The target is an Ig-like domain-containing protein from a Marinimicrobia bacterium.

Target sequence, possibly a single domain: MNNRIVPLLLFIGFAFWSCGNNAPVITSLTADPETTSIGGTVLLTCNAHDEEDESFDYTWDCTLGTIIGDGNTATWTAPDETGVFSISCEVMDSDHGNAIETIDIMVIMDIIAS

Starting antibody Fv, with heavy chain (HC) and light chain (LC) each numbered sequentially: VH: EVQLQQSGTVLARPGASVKMSCKASGYTSTTLNLHWVKQRPGQGLEWIGTININTGKPSYNQKFKGKAKLTAVTSASTAYMEVSSLTNEDSAVYYCTRRNILTGRFFAYWGQGTSVTVSS VL: DVLMTQTPLSLPVSLGDQASISCRSSQSFDDPRSLSNFEWYLQKPGQSPKLLIYKASNRASGVPDRFSGSGSGTDFTLKISRVEAEDLGVYYCFQSLKGITFGGGTKLEIK

Folding the sequences together gives this model.
Amino acid sequence: MNNRIVPLLLFIGFAFWSCGNNAPVITSLTADPETTSIGGTVLLTCNAHDEEDESFDYTWDCTLGTIIGDGNTATWTAPDETGVFSISCEVMDSDHGNAIETIDIMVIMDIIAS
Amino acid sequence: EVQLQQSGTVLARPGASVKMSCKASGYTSTTLNLHWVKQRPGQGLEWIGTININTGKPSYNQKFKGKAKLTAVTSASTAYMEVSSLTNEDSAVYYCTRRNILTGRFFAYWGQGTSVTVSS
Amino acid sequence: DVLMTQTPLSLPVSLGDQASISCRSSQSFDDPRSLSNFEWYLQKPGQSPKLLIYKASNRASGVPDRFSGSGSGTDFTLKISRVEAEDLGVYYCFQSLKGITFGGGTKLEIK
């Protein structure tokens, strides 16, 4: 179901040469939970790598709802509406190279009362 | 619709400073990063820097450190750029632009530009 | 920063001609995901720049299908299959792999 962890297995040795002047690489973007109810909260985590071992600037945005970022993590509050909503994370290094990943979150009706 | 409204034309003397604004409207996102781009008459585009409106944290192209200063007022969704110690080389149109990270597009929204003329 | 070199600097055409604009980067876009760091912009006379092509080959909203982008590695091309008067202006390639830089521009103009 979730394949978000695969990219890291590829390239410890080889990334040494390709990443010297390249954009950062987002290795995972995860959501906990991936399905929530109206007004529910979701914790997002973005992991990134750059061979220059730099700190990154993170920018978070969402199609609807409210997102508040704190570095590589963010808290999303679902809107008052069911559906599928996208959350994106941009990672920017000190050389202003950048990468973006997007994850979708499903929002359903709260079934506890029924 | 996303709109970026910039402040009007400035005529300035050498050695002075100018402060210009870019106000964003028509979007639902709580996150707003604005970028600034310089274009001298008849010349190409140079990236100056970016500011996160929510945190007020700027980041600069090395060429413009000390020349440009980026600030923001979060409650007004407005970014400001101050260009100091003006010379003829600072005569340009200055654009603000917004990255749309939701679609993977870098500069999807542009202001109309602010023209600055430095006359001796 | 990555240097973007455009050719030609000026491209005179007749309406209806096919046009081709090249952009070469000083560093390779080796990772397929890095194509997200390459774009084309058009600046029409008296206007702000507008996004034309993103991810090297995707047309932005409202861009006619006579525009096509292609390329990988260090070499990118923008083609216009039949030039119309509204296509005149200056075309810029753009990179955000390292630094944020534009190419020097290619002016598309009538012969």

All structures and outcomes here are computed, not measured, with changes in binding reflecting how a structure prediction model rates each variant's interface.

What happens when HC L102, which rests against target D61 and C62 from CDR-H3, becomes valine? By the model, HC L102V is far less likely to bind than its parent, the best design so far. No reliable pose emerges, so the new contacts are unknown. Valine is shorter and branches next to the backbone, and it may fail to reach the surface that leucine covers.

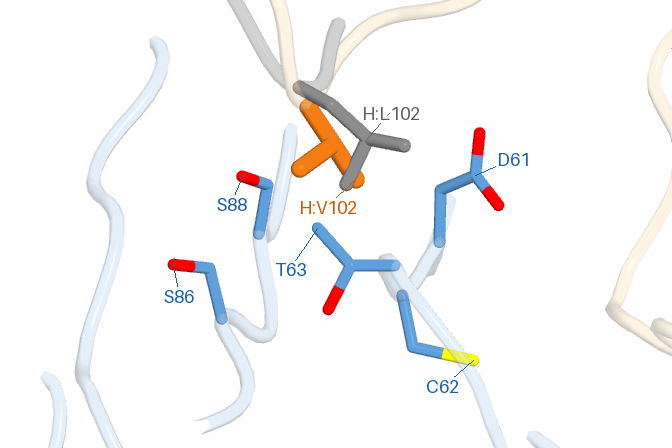
HC L102V near target D61, C62, T63, S86 and S88, with the old side chain gray, the new one orange and target residues blue. Here and below, any dashes link polar atoms that lie close in one sampled model; the description keeps to bonds found in a majority of the models.

LC G99, in CDR-L3, shares a backbone hydrogen bond with target D95, so what does LC G99R do beside that acid? The predicted likelihood of binding falls sharply, and the model cannot place the antibody with confidence. Whatever charge attraction arginine offers, it probably suits the space or the backbone shape here poorly.

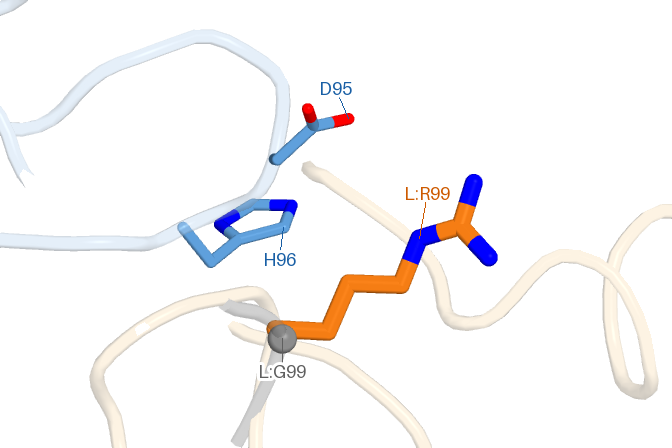
LC G99R beside target D95 and H96.

How does the replacement LC S28L fare, at a CDR-L1 serine with no lasting target contact? The model finds it about as likely to bind as the parent, which stays. Leucine makes no steady contact either, which probably explains the indifference. Elsewhere, LC L97 settles against target A23, while LC K98 and LC I100 lose their packing on target N21 and H96, respectively.

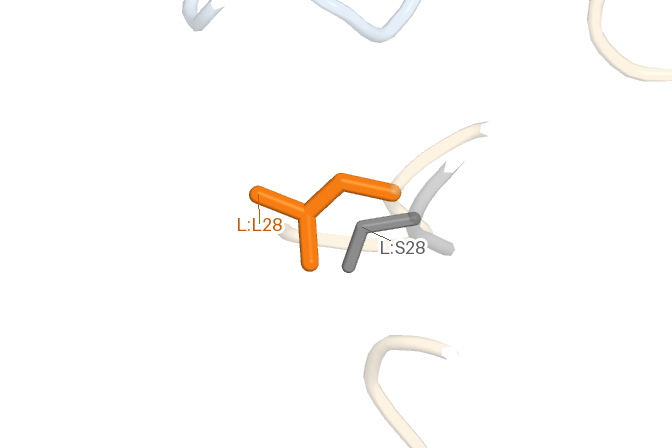
LC S28L, with no target residue near enough to draw.

What about an uncharged side chain, LC G99L, at the glycine that bonds to the backbone of target D95? This variant is much less likely to bind in the model, which gives it no dependable pose. Since leucine and arginine both do badly, charge alone is an unlikely cause. The loop may need a conformation that comes easily to glycine and strains these two.

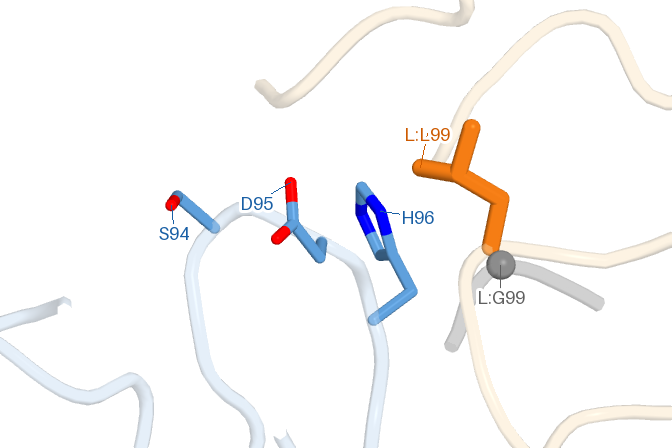
LC G99L near target S94, D95 and H96.

LC S96, in CDR-L3, hydrogen-bonds to target N98 through both backbone and side chain. What follows from LC S96V? Binding becomes far less likely, by the model, and the complex is too uncertain to read. Valine has no hydroxyl to bond with, and its branch may also disturb the close approach of the two backbones.

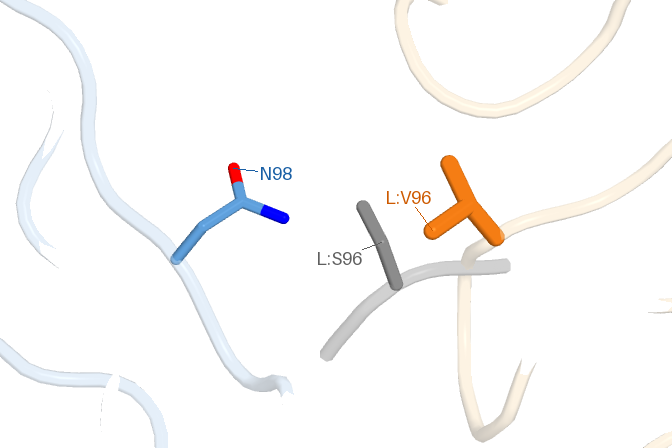
LC S96V beside target N98.

And LC N37T, where a CDR-L1 asparagine hydrogen-bonds to the backbone of target N98? The model rates it much less likely to bind and settles on no clear arrangement. Threonine is polar too, but its hydroxyl sits closer to the main chain and plausibly falls short of the amide's partner.

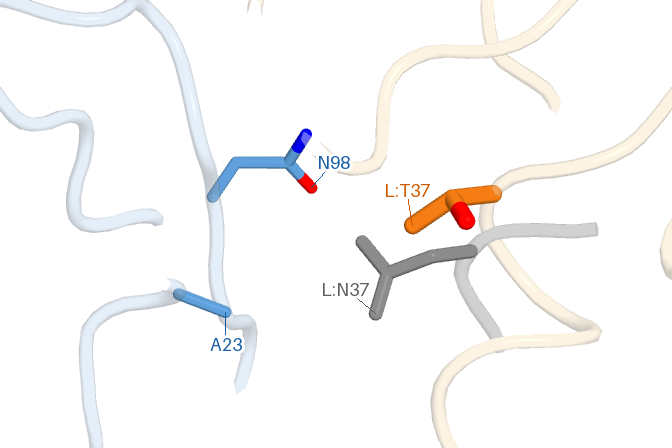
LC N37T near target A23 and N98.

HC R99, in CDR-H3, forms a salt bridge with target E90, lies against target E90 and I100, and hydrogen-bonds to target N98. How does HC R99H compare? It is less likely to bind, according to the model. Histidine touches and hydrogen-bonds to target E90, but the salt bridge and the contacts with target I100 and N98 disappear. LC N37 gains a bond to target N98, while HC F106, LC K98 and LC I100 each lose a packing contact. Shorter and mostly neutral, histidine seems to do only part of arginine's job.

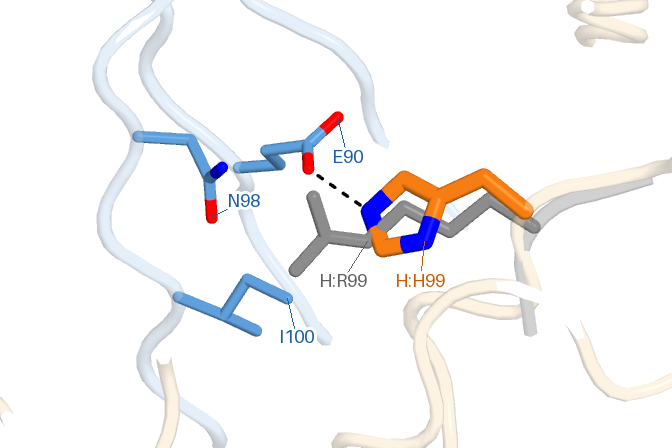
HC R99H with target E90, N98 and I100.

What does asparagine do in place of the glycine bonded to target D95, as LC G99N? The modelled likelihood of binding is essentially unchanged, and the parent is kept. The backbone bond survives and the side chain adds a hydrogen bond to target H96, although LC L97 loses its backbone bond to target A23 and LC I100 slips off target H96. Asparagine adopts glycine-like backbone angles more readily than arginine or leucine, which could explain all three results.

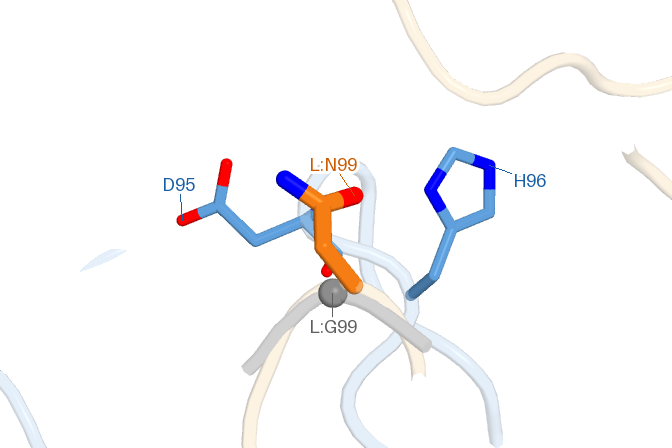
LC G99N beside target D95 and H96.

Suppose the serine that hydrogen-bonds to target N98 becomes long and charged: how does LC S96R behave? By the model it is far less likely to bind, with no trustworthy pose. Arginine can donate hydrogen bonds, yet it fares badly just as valine does, suggesting that this position needs smallness as well as polarity.

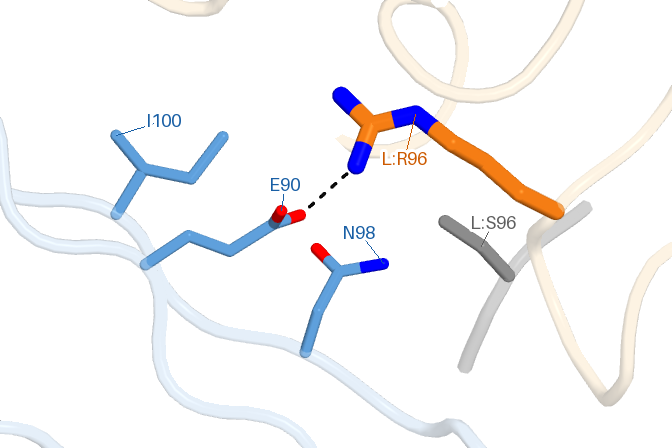
LC S96R near target E90, N98 and I100.

HC I101, in CDR-H3, nestles among target T59, W60, D61, S88, E90 and I100, with its backbone hydrogen-bonded to target S88. What does its isomer bring in HC I101L? The model judges this variant more likely to bind, and it becomes the parent. Leucine keeps the backbone bond and packs on target T59, D61, E90 and I100, but no longer on target W60 or S88. Meanwhile LC Q27 gains a hydrogen bond to target N22, and LC K98 shifts from target N21 to N22. The local contacts do not explain the gain, though moving the branch outward may let the antibody seat better.

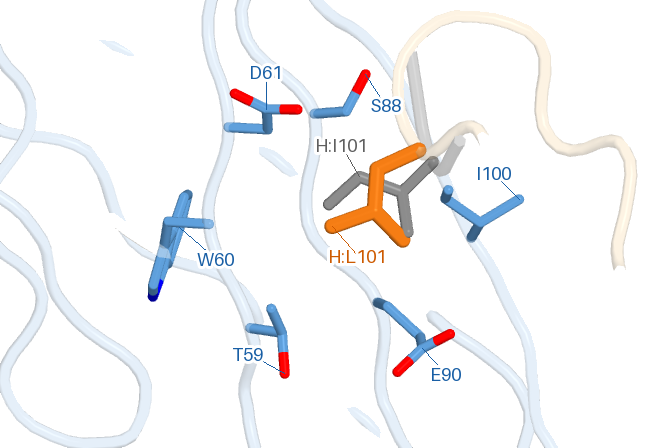
HC I101L among target T59, W60, D61, S88, E90 and I100.

In this parent, LC L97 of CDR-L3 only grazes target N21, N22, A23 and G97. What comes of LC L97Y? Its predicted chance of binding drops. Tyrosine hydrogen-bonds to target N22 and leans on target A23, and LC K98 returns to target N21. However, LC Q27 loses its bond to target N22 and LC K98 its packing on target D95, so the ring may win its contacts at its neighbors' expense.

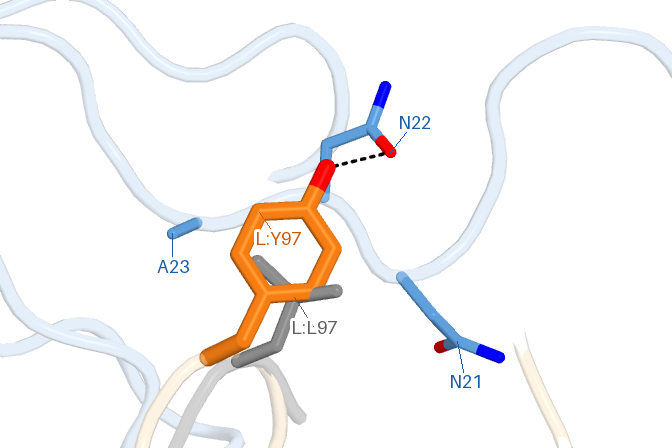
LC L97Y near target N21, N22 and A23.

HC S59, in CDR-H2, hydrogen-bonds to target H96. What difference does one methyl group make, in HC S59T? The variant is far less likely to bind, by the model, and its placement is uncertain. Threonine retains the hydroxyl, so the extra methyl perhaps crowds the site or turns that hydroxyl away.

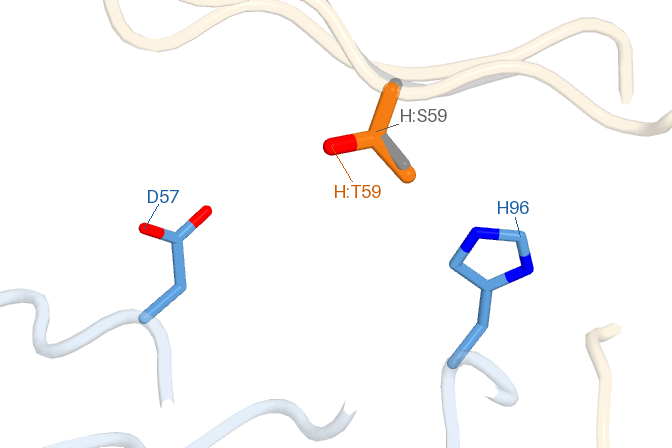
HC S59T near target D57 and H96.

LC S28 now just brushes target G20, so how does LC S28N turn out? The model makes it less likely to bind than the parent. Asparagine finds no steady partner. HC R99 gains packing on target E90, but LC Q27 loses its bond to target N22 and LC K98 its packing on target D95. The effect is presumably indirect, and since leucine was neutral in the earlier parent, size alone does not explain it.

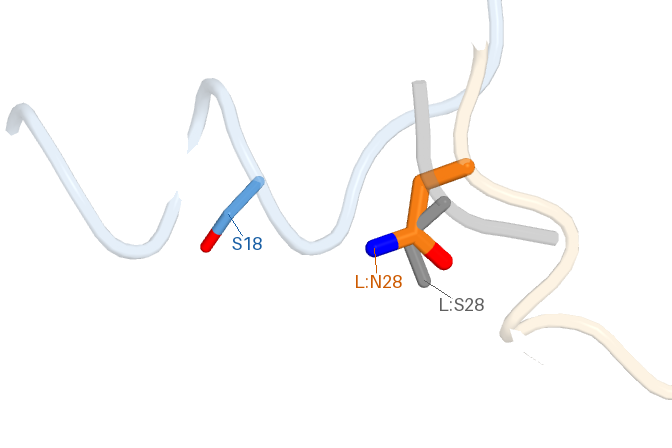
LC S28N near target S18.

What if the amide that bonds to the backbone of target N98 is lengthened by one carbon, as LC N37Q? Binding is less likely in the model's estimate. Glutamine keeps that bond and HC R99 gains packing on target E90, but LC S96 loses a hydrogen bond to target N98 and LC Q27 loses its own to target N22. Taken with the larger drop for threonine, this suggests that the amide matters and that asparagine holds it at the best distance.

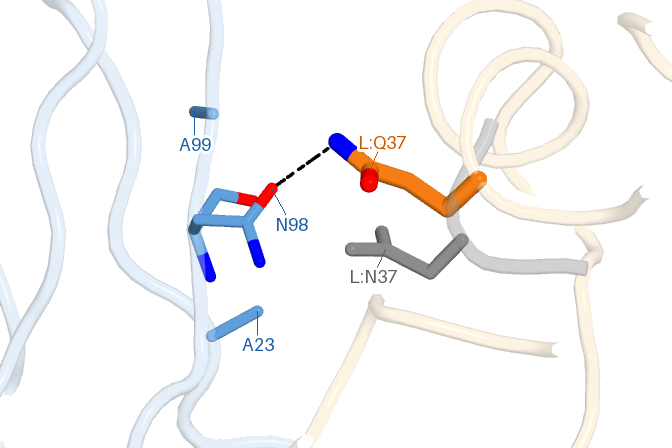
LC N37Q near target A23, N98 and A99.

HC F106, in CDR-H3, lays its ring against target N98. What happens when HC F106G removes the side chain? The result is more likely to bind, by the model, and the replacement is kept. Glycine makes no steady contact, and HC R99 and the backbone of LC S96 each give up a hydrogen bond to target N98. But neighboring HC R105 now packs on target I100 and hydrogen-bonds to its backbone and to target T102. Losing the ring probably gives the loop room or flexibility to bring that arginine in.

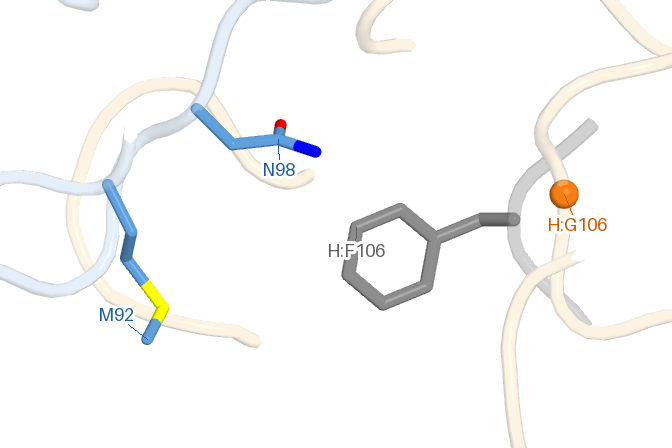
HC F106G near target M92 and N98.

The best design overall carries HC I101L and HC F106G. The model considers it far more likely to bind than the starting antibody, with moderate confidence in the interface.

Final sequences: VH: EVQLQQSGTVLARPGASVKMSCKASGYTSTTLNLHWVKQRPGQGLEWIGTININTGKPSYNQKFKGKAKLTAVTSASTAYMEVSSLTNEDSAVYYCTRRNLLTGRGFAYWGQGTSVTVSS VL: DVLMTQTPLSLPVSLGDQASISCRSSQSFDDPRSLSNFEWYLQKPGQSPKLLIYKASNRASGVPDRFSGSGSGTDFTLKISRVEAEDLGVYYCFQSLKGITFGGGTKLEIK

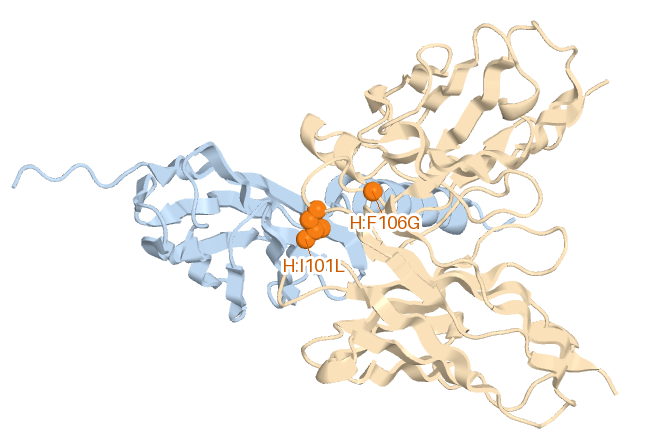
The whole final complex, with the target pale blue, the binder pale orange and the replaced positions as orange spheres.

So what does this target want from a binder? Along its strands, the predictions favor leucines at HC 101 and HC 102, covering target T59 to T63 and the adjacent strand, and arginine at HC 99 to pair with target E90. They favor glycine over phenylalanine at HC 106, with HC R105 reaching target I100 and T102. Salt bridges from HC K57 to target D57 and from HC R98 to target D61 persist in the final model, though no trial tests them.

Around target D95 to N98, the predictions favor compact, precisely placed residues: serine at HC 59 and LC 96, asparagine at LC 37, and glycine or asparagine at LC 99. They disfavor side chains that branch next to the backbone at HC 59, HC 102, LC 37 and LC 96, and bulky replacements at LC 96, LC 97 and LC 99. Even a conservative replacement can carry a large predicted cost, and a new contact is best judged alongside what its neighbors lose.